A minibinder for a DUF695 domain-containing protein from Ferrimonas aestuarii

Target sequence, possibly one domain of the protein: MRIITFFIIWIITMPTISEESRYFVAEGLEDGNVVVYRAPQSVPSGTLESTYPTLINIYWPFDSNDSGMPSPDINDQLALFENTTSSLDAAGISHLMLVVTGNGRKEWIWYVNDVESWLDQFNSLLSAHDVFPIELEMEVDEDWSTYHQFIESTKGI

Starting binder, 80 residues: MSNLKVYSGEQLLRAARVLRRAAGVEDPDAPMALDDVIYILLSSDTLAEAVDDAREYYDENGEIDEEVEALIELLESLIR

Modelled complex:
């Protein structure tokens, strides 16, 4: 009798594999909990970083399992949020450059061209859904130092 | 935290396909969102059982080649 597990692989709505393969994944620890990072391997071709000088960090705290990771139900809500906001980069108004998951939260880090325009589109996209439990922070980062420091940290010691 | 473990998104997607094929998913090569693959492989507590099932599946079907073996070894390295 063959034992086949159907629990592990589920759900797809997505772009081509080639778009997904330009990203990489890193894993680290934060207070003993696994934290997973997803980022593009480099600055998108043809992008002048100084034209996207504002870093916007969206923070979603959640009740987590013992490892600091979201339950399947919470993960579905996180995926809905990311899917809902996915058009912002295609419009050329921002670049999503780092996603952090673990230790009881998920964070999305965009570099944006014009904050007011970005927020208008962001809020318009979210208006189709129930309120997401997110917090927003922003700062100026003309050199994309947060992204580049992360990239340097992936090169090891 | 002095060391980050780094993974290619493409290698994680290939490893997920190995698990999907062993699990009998109807279209194991269908596109997958990397974020969903990350969740399953790096945050799910069922990975060890799924990897054991995959080894049994490929052993029974005689389909282990160097790529499948390397991907199963990658999956085993992800077990917490």

The site combines a sheet with neighbouring loops and helices. The starting binder pairs its strand with target V25 and E27, and lays its second helix across target V36, R38 and the loop around P70. Structures and outcomes here are all computed: a prediction, with no assay behind it, decides each verdict. Each step modifies the incumbent, the best design so far, and is compared with it.

1. Problem: How do L12F and A22E together affect predicted binding? Solution: Negatively. In the binder's first helix, L12 rests against target V25, while A22 has no lasting target contact. The variant cannot be placed reliably on the target. Phenylalanine may crowd V25, but either substitution could be responsible, and both are dropped.

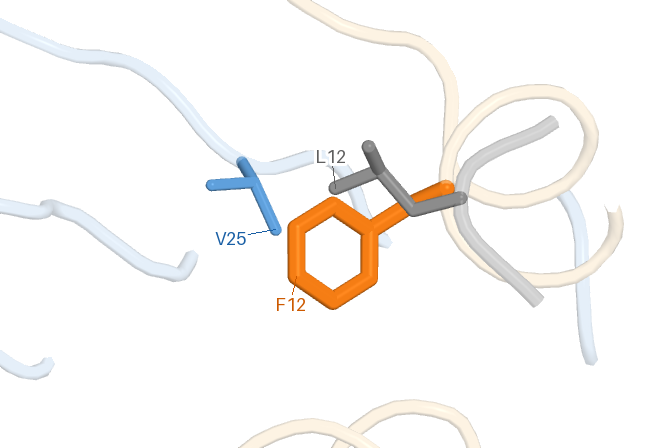
L12F beside target V25, with the old side chain gray, the new one orange and target residues blue. Throughout, dashed lines are the polar contacts of just the one model drawn; the discussion ignores those that don't recur across predictions.

2. Problem: True or false: A33N is predicted to weaken binding. Solution: False; it barely shifts. The binder's loop alanine only grazes target I12, whereas asparagine's amide forms a hydrogen bond to target T16. The bond brings no evident advantage, and the incumbent stays.

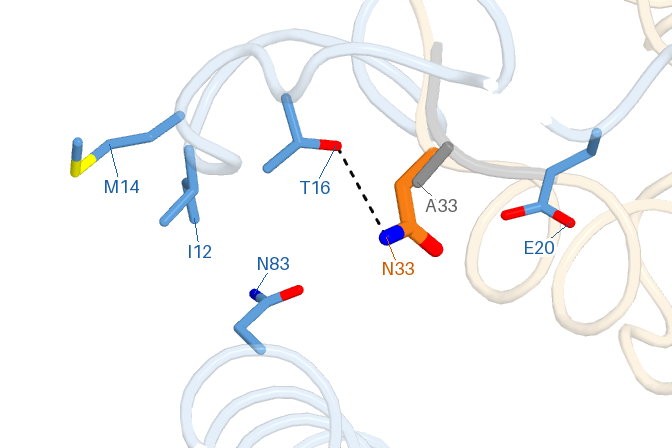
A33N with target I12, M14, T16, E20 and N83.

3. Problem: Do M32F and Y39E give the target a stronger predicted partner? Solution: No, a weaker one, with an uncertain pose. The binder's loop residue M32 brushes target I12 and M14. Y39, in its second helix, lies against target P70 and N75 and hydrogen-bonds to the P70 backbone. Glutamate lacks that ring and hydroxyl, though its effect cannot be separated from that of M32F. Neither is kept.

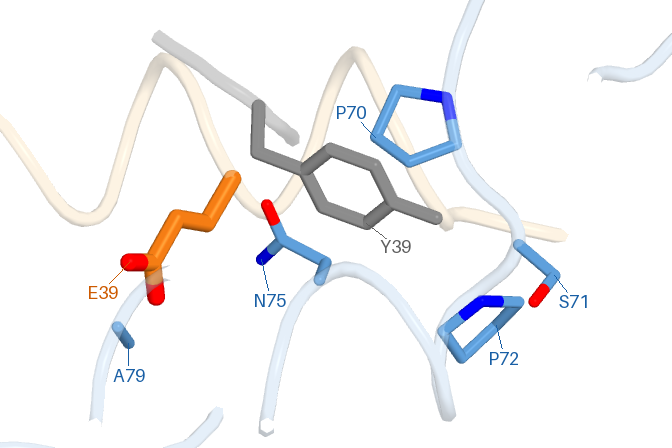
Y39E, laid onto the earlier design's pose, with target P70, S71, P72, N75 and A79.

4. Problem: What does N3D do to predicted binding? Solution: Very little. The binder's loop asparagine skims target E27 and I157, and aspartate skims only E27. The pose moves and binder M1 meets target S153, but the incumbent stands.

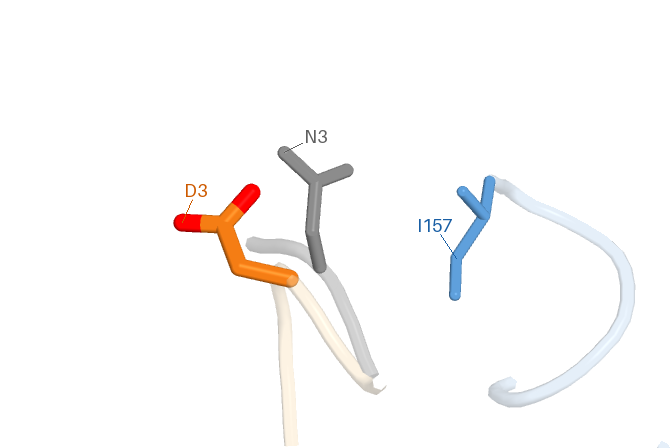
N3D near target I157.

5. Problem: True or false: M1T lowers the modelled affinity. Solution: False; it is about level. The binder's terminal methionine has no stable contact, and threonine just reaches target G156. Binder L13 and D53 pick up target E20 and R2, respectively, to no net benefit. M1 remains.

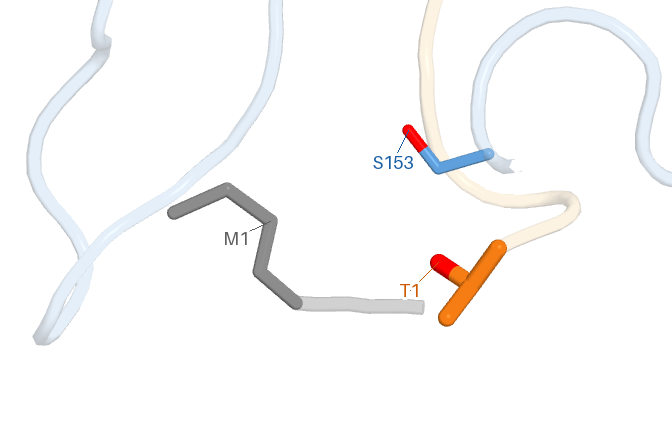
M1T near target S153, with the old binder laid onto the new pose.

6. Problem: Can we expect a stronger partner from G9E with E10T? Solution: No, an equivalent one. In the binder's first helix, G9 grazes target Y23 and F24. Glutamate leans on Y23 but brings its negative charge near target E20, so the effects may cancel. T10 brushes target S21, where E10 had no regular contact. The pair is left behind.

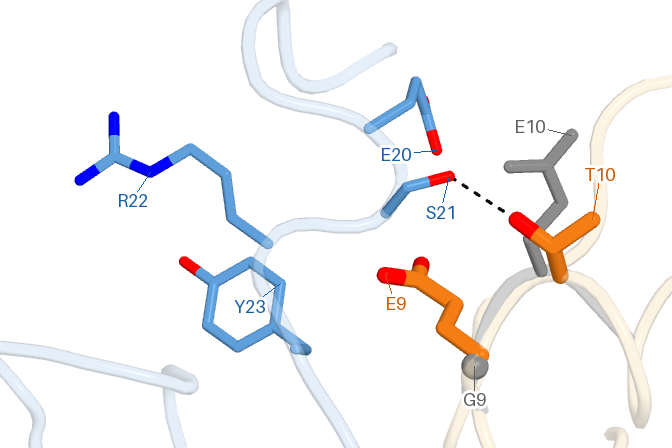
G9E and E10T with target E20, S21, R22 and Y23.

7. Problem: How does predicted binding respond to K5D with L34F? Solution: Very negatively, and no dependable pose emerges. Binder K5 pairs backbones with target E27, and L34, in the second helix, contacts target R38. Aspartate favors strands poorly and could repel E27, while phenylalanine may be too bulky. We cannot apportion the loss, and both go.

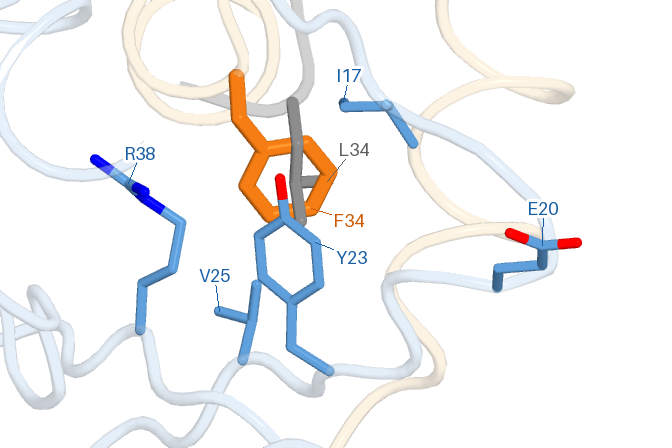
L34F with target I17, E20, Y23, V25 and R38.

8. Problem: True or false: L34P makes a weaker binder in the prediction. Solution: False; it makes a much stronger one. Proline retains leucine's contact with target R38 and adds target Y23, while binder R80 gains target V34. Proline often suits the start of a helix, and its compact ring plausibly fits well against the tyrosine. This design becomes the incumbent.

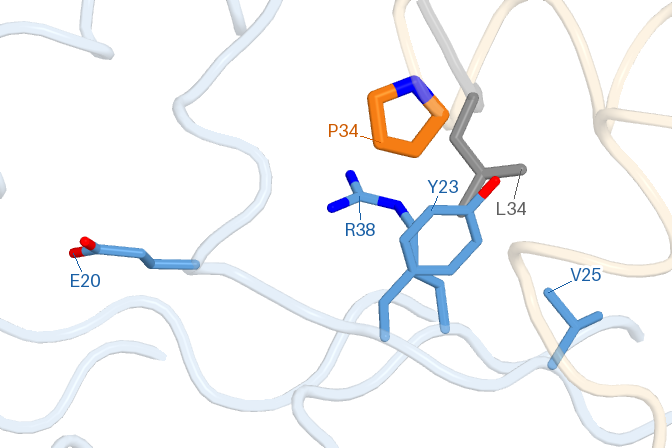
L34P with target E20, Y23, V25 and R38.

9. Problem: Does D35H yield a stronger predicted partner? Solution: Yes. In the binder's second helix, D35 forms salt bridges with target R38 and K106 but sits near the like charge of target E82. Histidine gives up those bridges and settles against target A79 and E82. Binder R17 also gains a salt bridge to target E20. Less repulsion and new packing apparently outweigh the lost bridges, and H35 is carried forward.

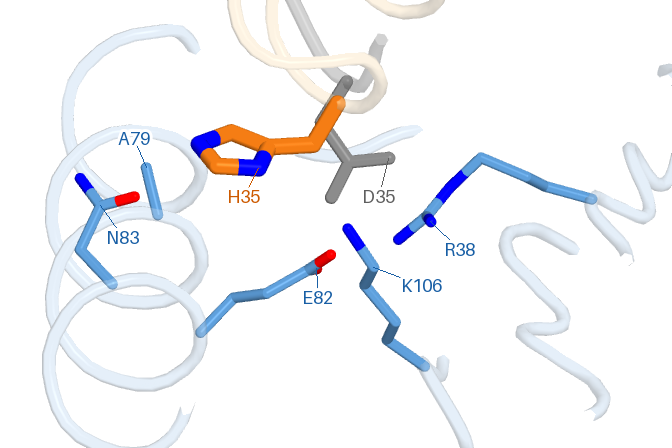
D35H with target R38, A79, E82, N83 and K106.

10. Problem: How is modelled binding affected by E10Y with M32N? Solution: It falls sharply. Binder Y10 presses against target S21, which glutamate only skimmed, and position 32 trades a faint contact with target E20 for one with A79. The pose shifts, adding contacts around the binder's strand but breaking its R17 bridge to target E20. Neither substitution is isolated, and neither is retained.

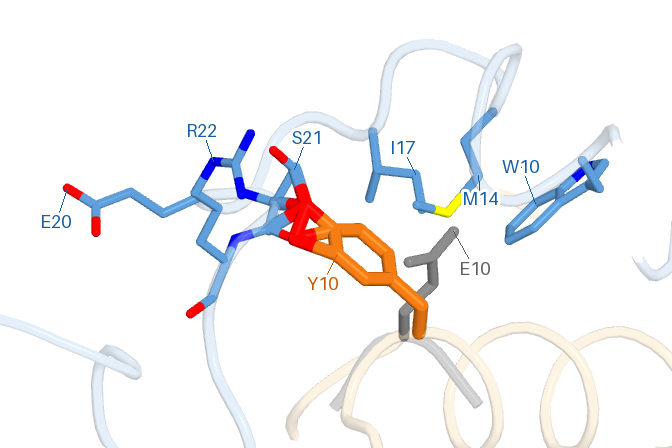
E10Y with target W10, M14, I17, E20, S21 and R22, the old binder laid onto the new pose.

11. Problem: True or false: Y7E weakens predicted binding. Solution: True, and greatly. Glutamate preserves the binder strand's backbone hydrogen bond with target V25 but loses tyrosine's packing against that valine. The binder repositions, gaining some contacts while its R17 leaves target E20 and its Y39 leaves target P70. Backbone pairing seems insufficient without a ring covering V25, and nearby target E27 may disfavor an acid. Y7 stays.

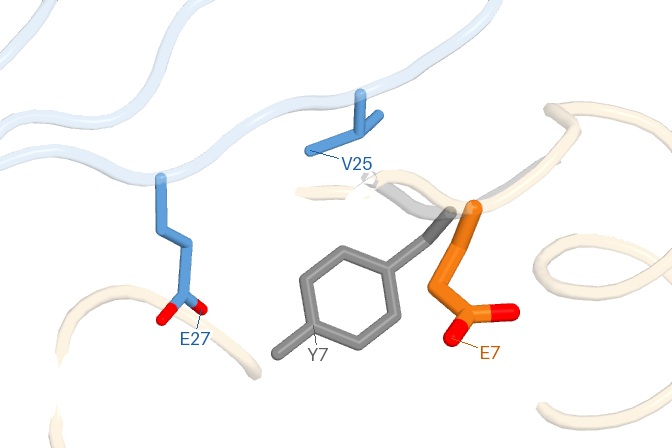
Y7E with target V25 and E27.

12. Problem: On the present incumbent, does N3D give a stronger predicted partner? Solution: No, an equivalent one again. Asparagine and aspartate both make only glancing contact with target E27, suggesting that this binder loop position contributes little. The incumbent is unchanged.

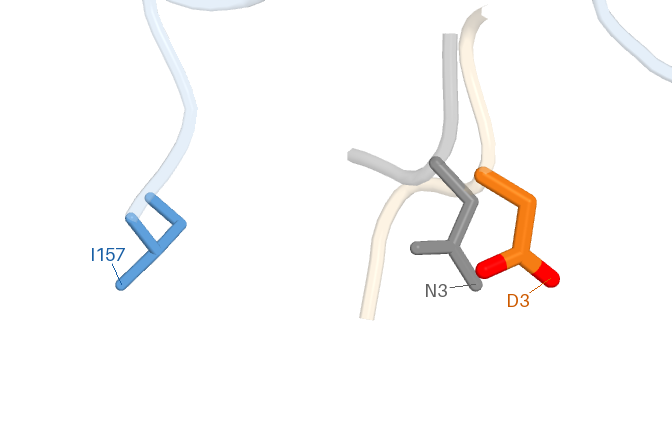
N3D close to target I157.

13. Problem: What happens to predicted binding with M32K? Solution: It drops steeply. The binder's methionine merely grazes target E20, and lysine finds no lasting partner. In the shifted pose, binder P34 loses target R38, and binder H35 moves from target A79 and E82 to R38. The slight contact of M32 does not explain so large a loss. Since F32 and N32 also appear in losing variants, methionine may help shape the loop before the second helix. It stays.

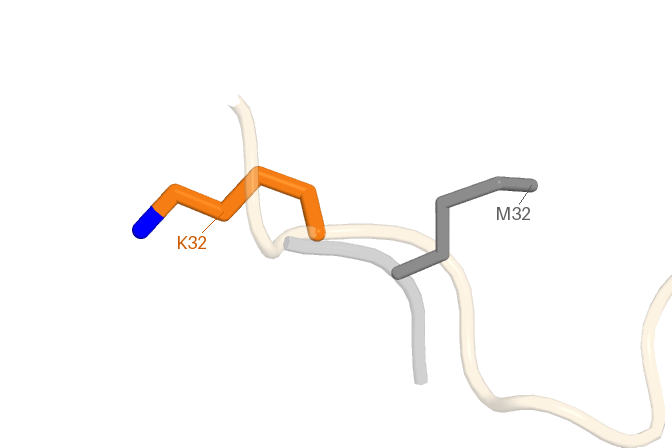
M32K, with the old binder laid onto the new pose and no target residue close enough to draw.

14. Problem: True or false: L4F with L42F reduces the expected affinity. Solution: False; it rises. In the incumbent's opening loop, L4 contacts target A26 and T154, and phenylalanine extends this to G28, Y37 and S153. In the second helix, F42 keeps leucine's contact with target V36 and adds V25. Binder Y7 gains a hydrogen bond to target E27, and binder S43 meets target P70 as Y39 leaves it. The larger rings probably cover the surface more fully, although neither can be credited alone. Both join the incumbent.

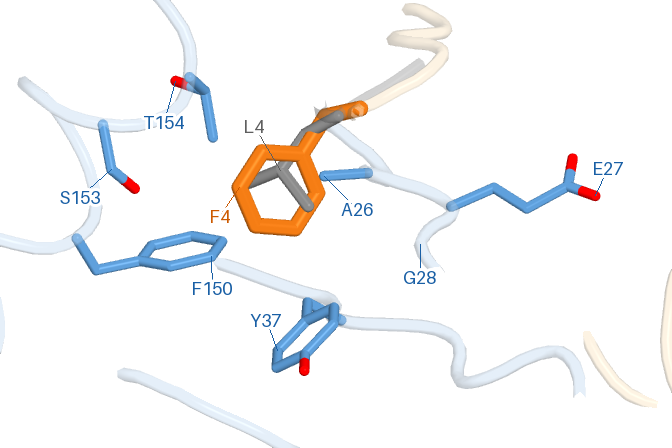
L4F with target A26, E27, G28, Y37, F150, S153 and T154.

15. Problem: Does G9A offer the target a stronger modelled partner? Solution: No, a comparable one. Alanine keeps the binder's backbone hydrogen bond to target Y23 and adds side-chain contact there. Binder F4 reaches target F150, but binder L13 and R17 lose target E20, perhaps offsetting the gains. G9 remains.

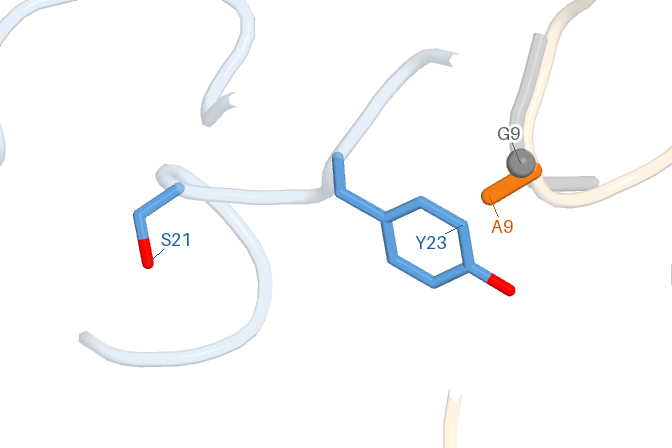
G9A with target S21 and Y23.

16. Problem: How does L13F affect predicted binding? Solution: Hardly at all. In the binder's first helix, leucine lies against target E20, whereas phenylalanine only brushes target S21. The binder's R17 bridge to E20 disappears too, so these contacts seem dispensable. The substitution is not adopted.

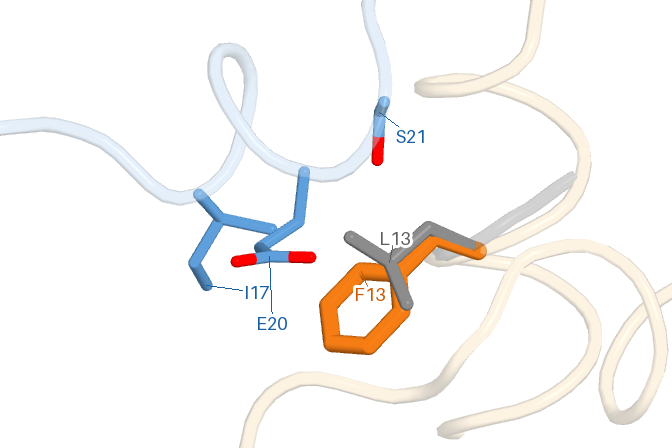
L13F with target I17, E20 and S21.

The best design comes from step 14 and carries L4F, L34P, D35H and L42F. Its predicted binding is far better than that of the start, and its interface is modelled with confidence.

Final binder: MSNFKVYSGEQLLRAARVLRRAAGVEDPDAPMAPHDVIYILFSSDTLAEAVDDAREYYDENGEIDEEVEALIELLESLIR

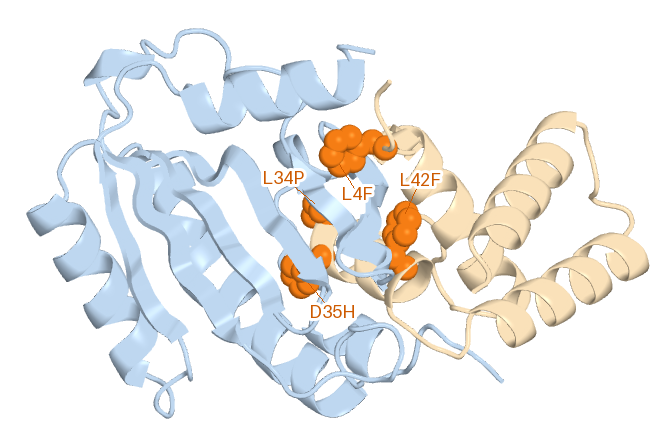
The whole final complex, with the target pale blue, the binder pale orange and side chains that differ from the start as orange spheres.

What does this target want? The predictions favor a binder strand whose K5 and Y7 pair backbones with target E27 and V25, with hydrophobic side chains covering the sheet. Binder Y7, L12, I38 and F42 gather around target V25, while F4 spans target A26, Y37 and the helix bearing S153 and T154. The phenylalanines at 4 and 42 are supported as a pair.

In the binder's second helix, the predictions favor compact proline at 34, against target Y23 and R38, and histidine over aspartate at 35, beside target A79, E82 and N83. Binder Y39 and S43 extend the interface to target N75, M69 and P70, and binder R80 forms a salt bridge with target E27.

They argue against glutamate at binder position 7 and for keeping methionine at 32, especially over lysine. K5D, L12F, A22E, L34F, Y39E and E10Y warrant caution, although each appears only in a losing pair. The other substitutions tried, at binder positions 1, 3, 9, 10, 13 and 33, leave predicted binding about where it was.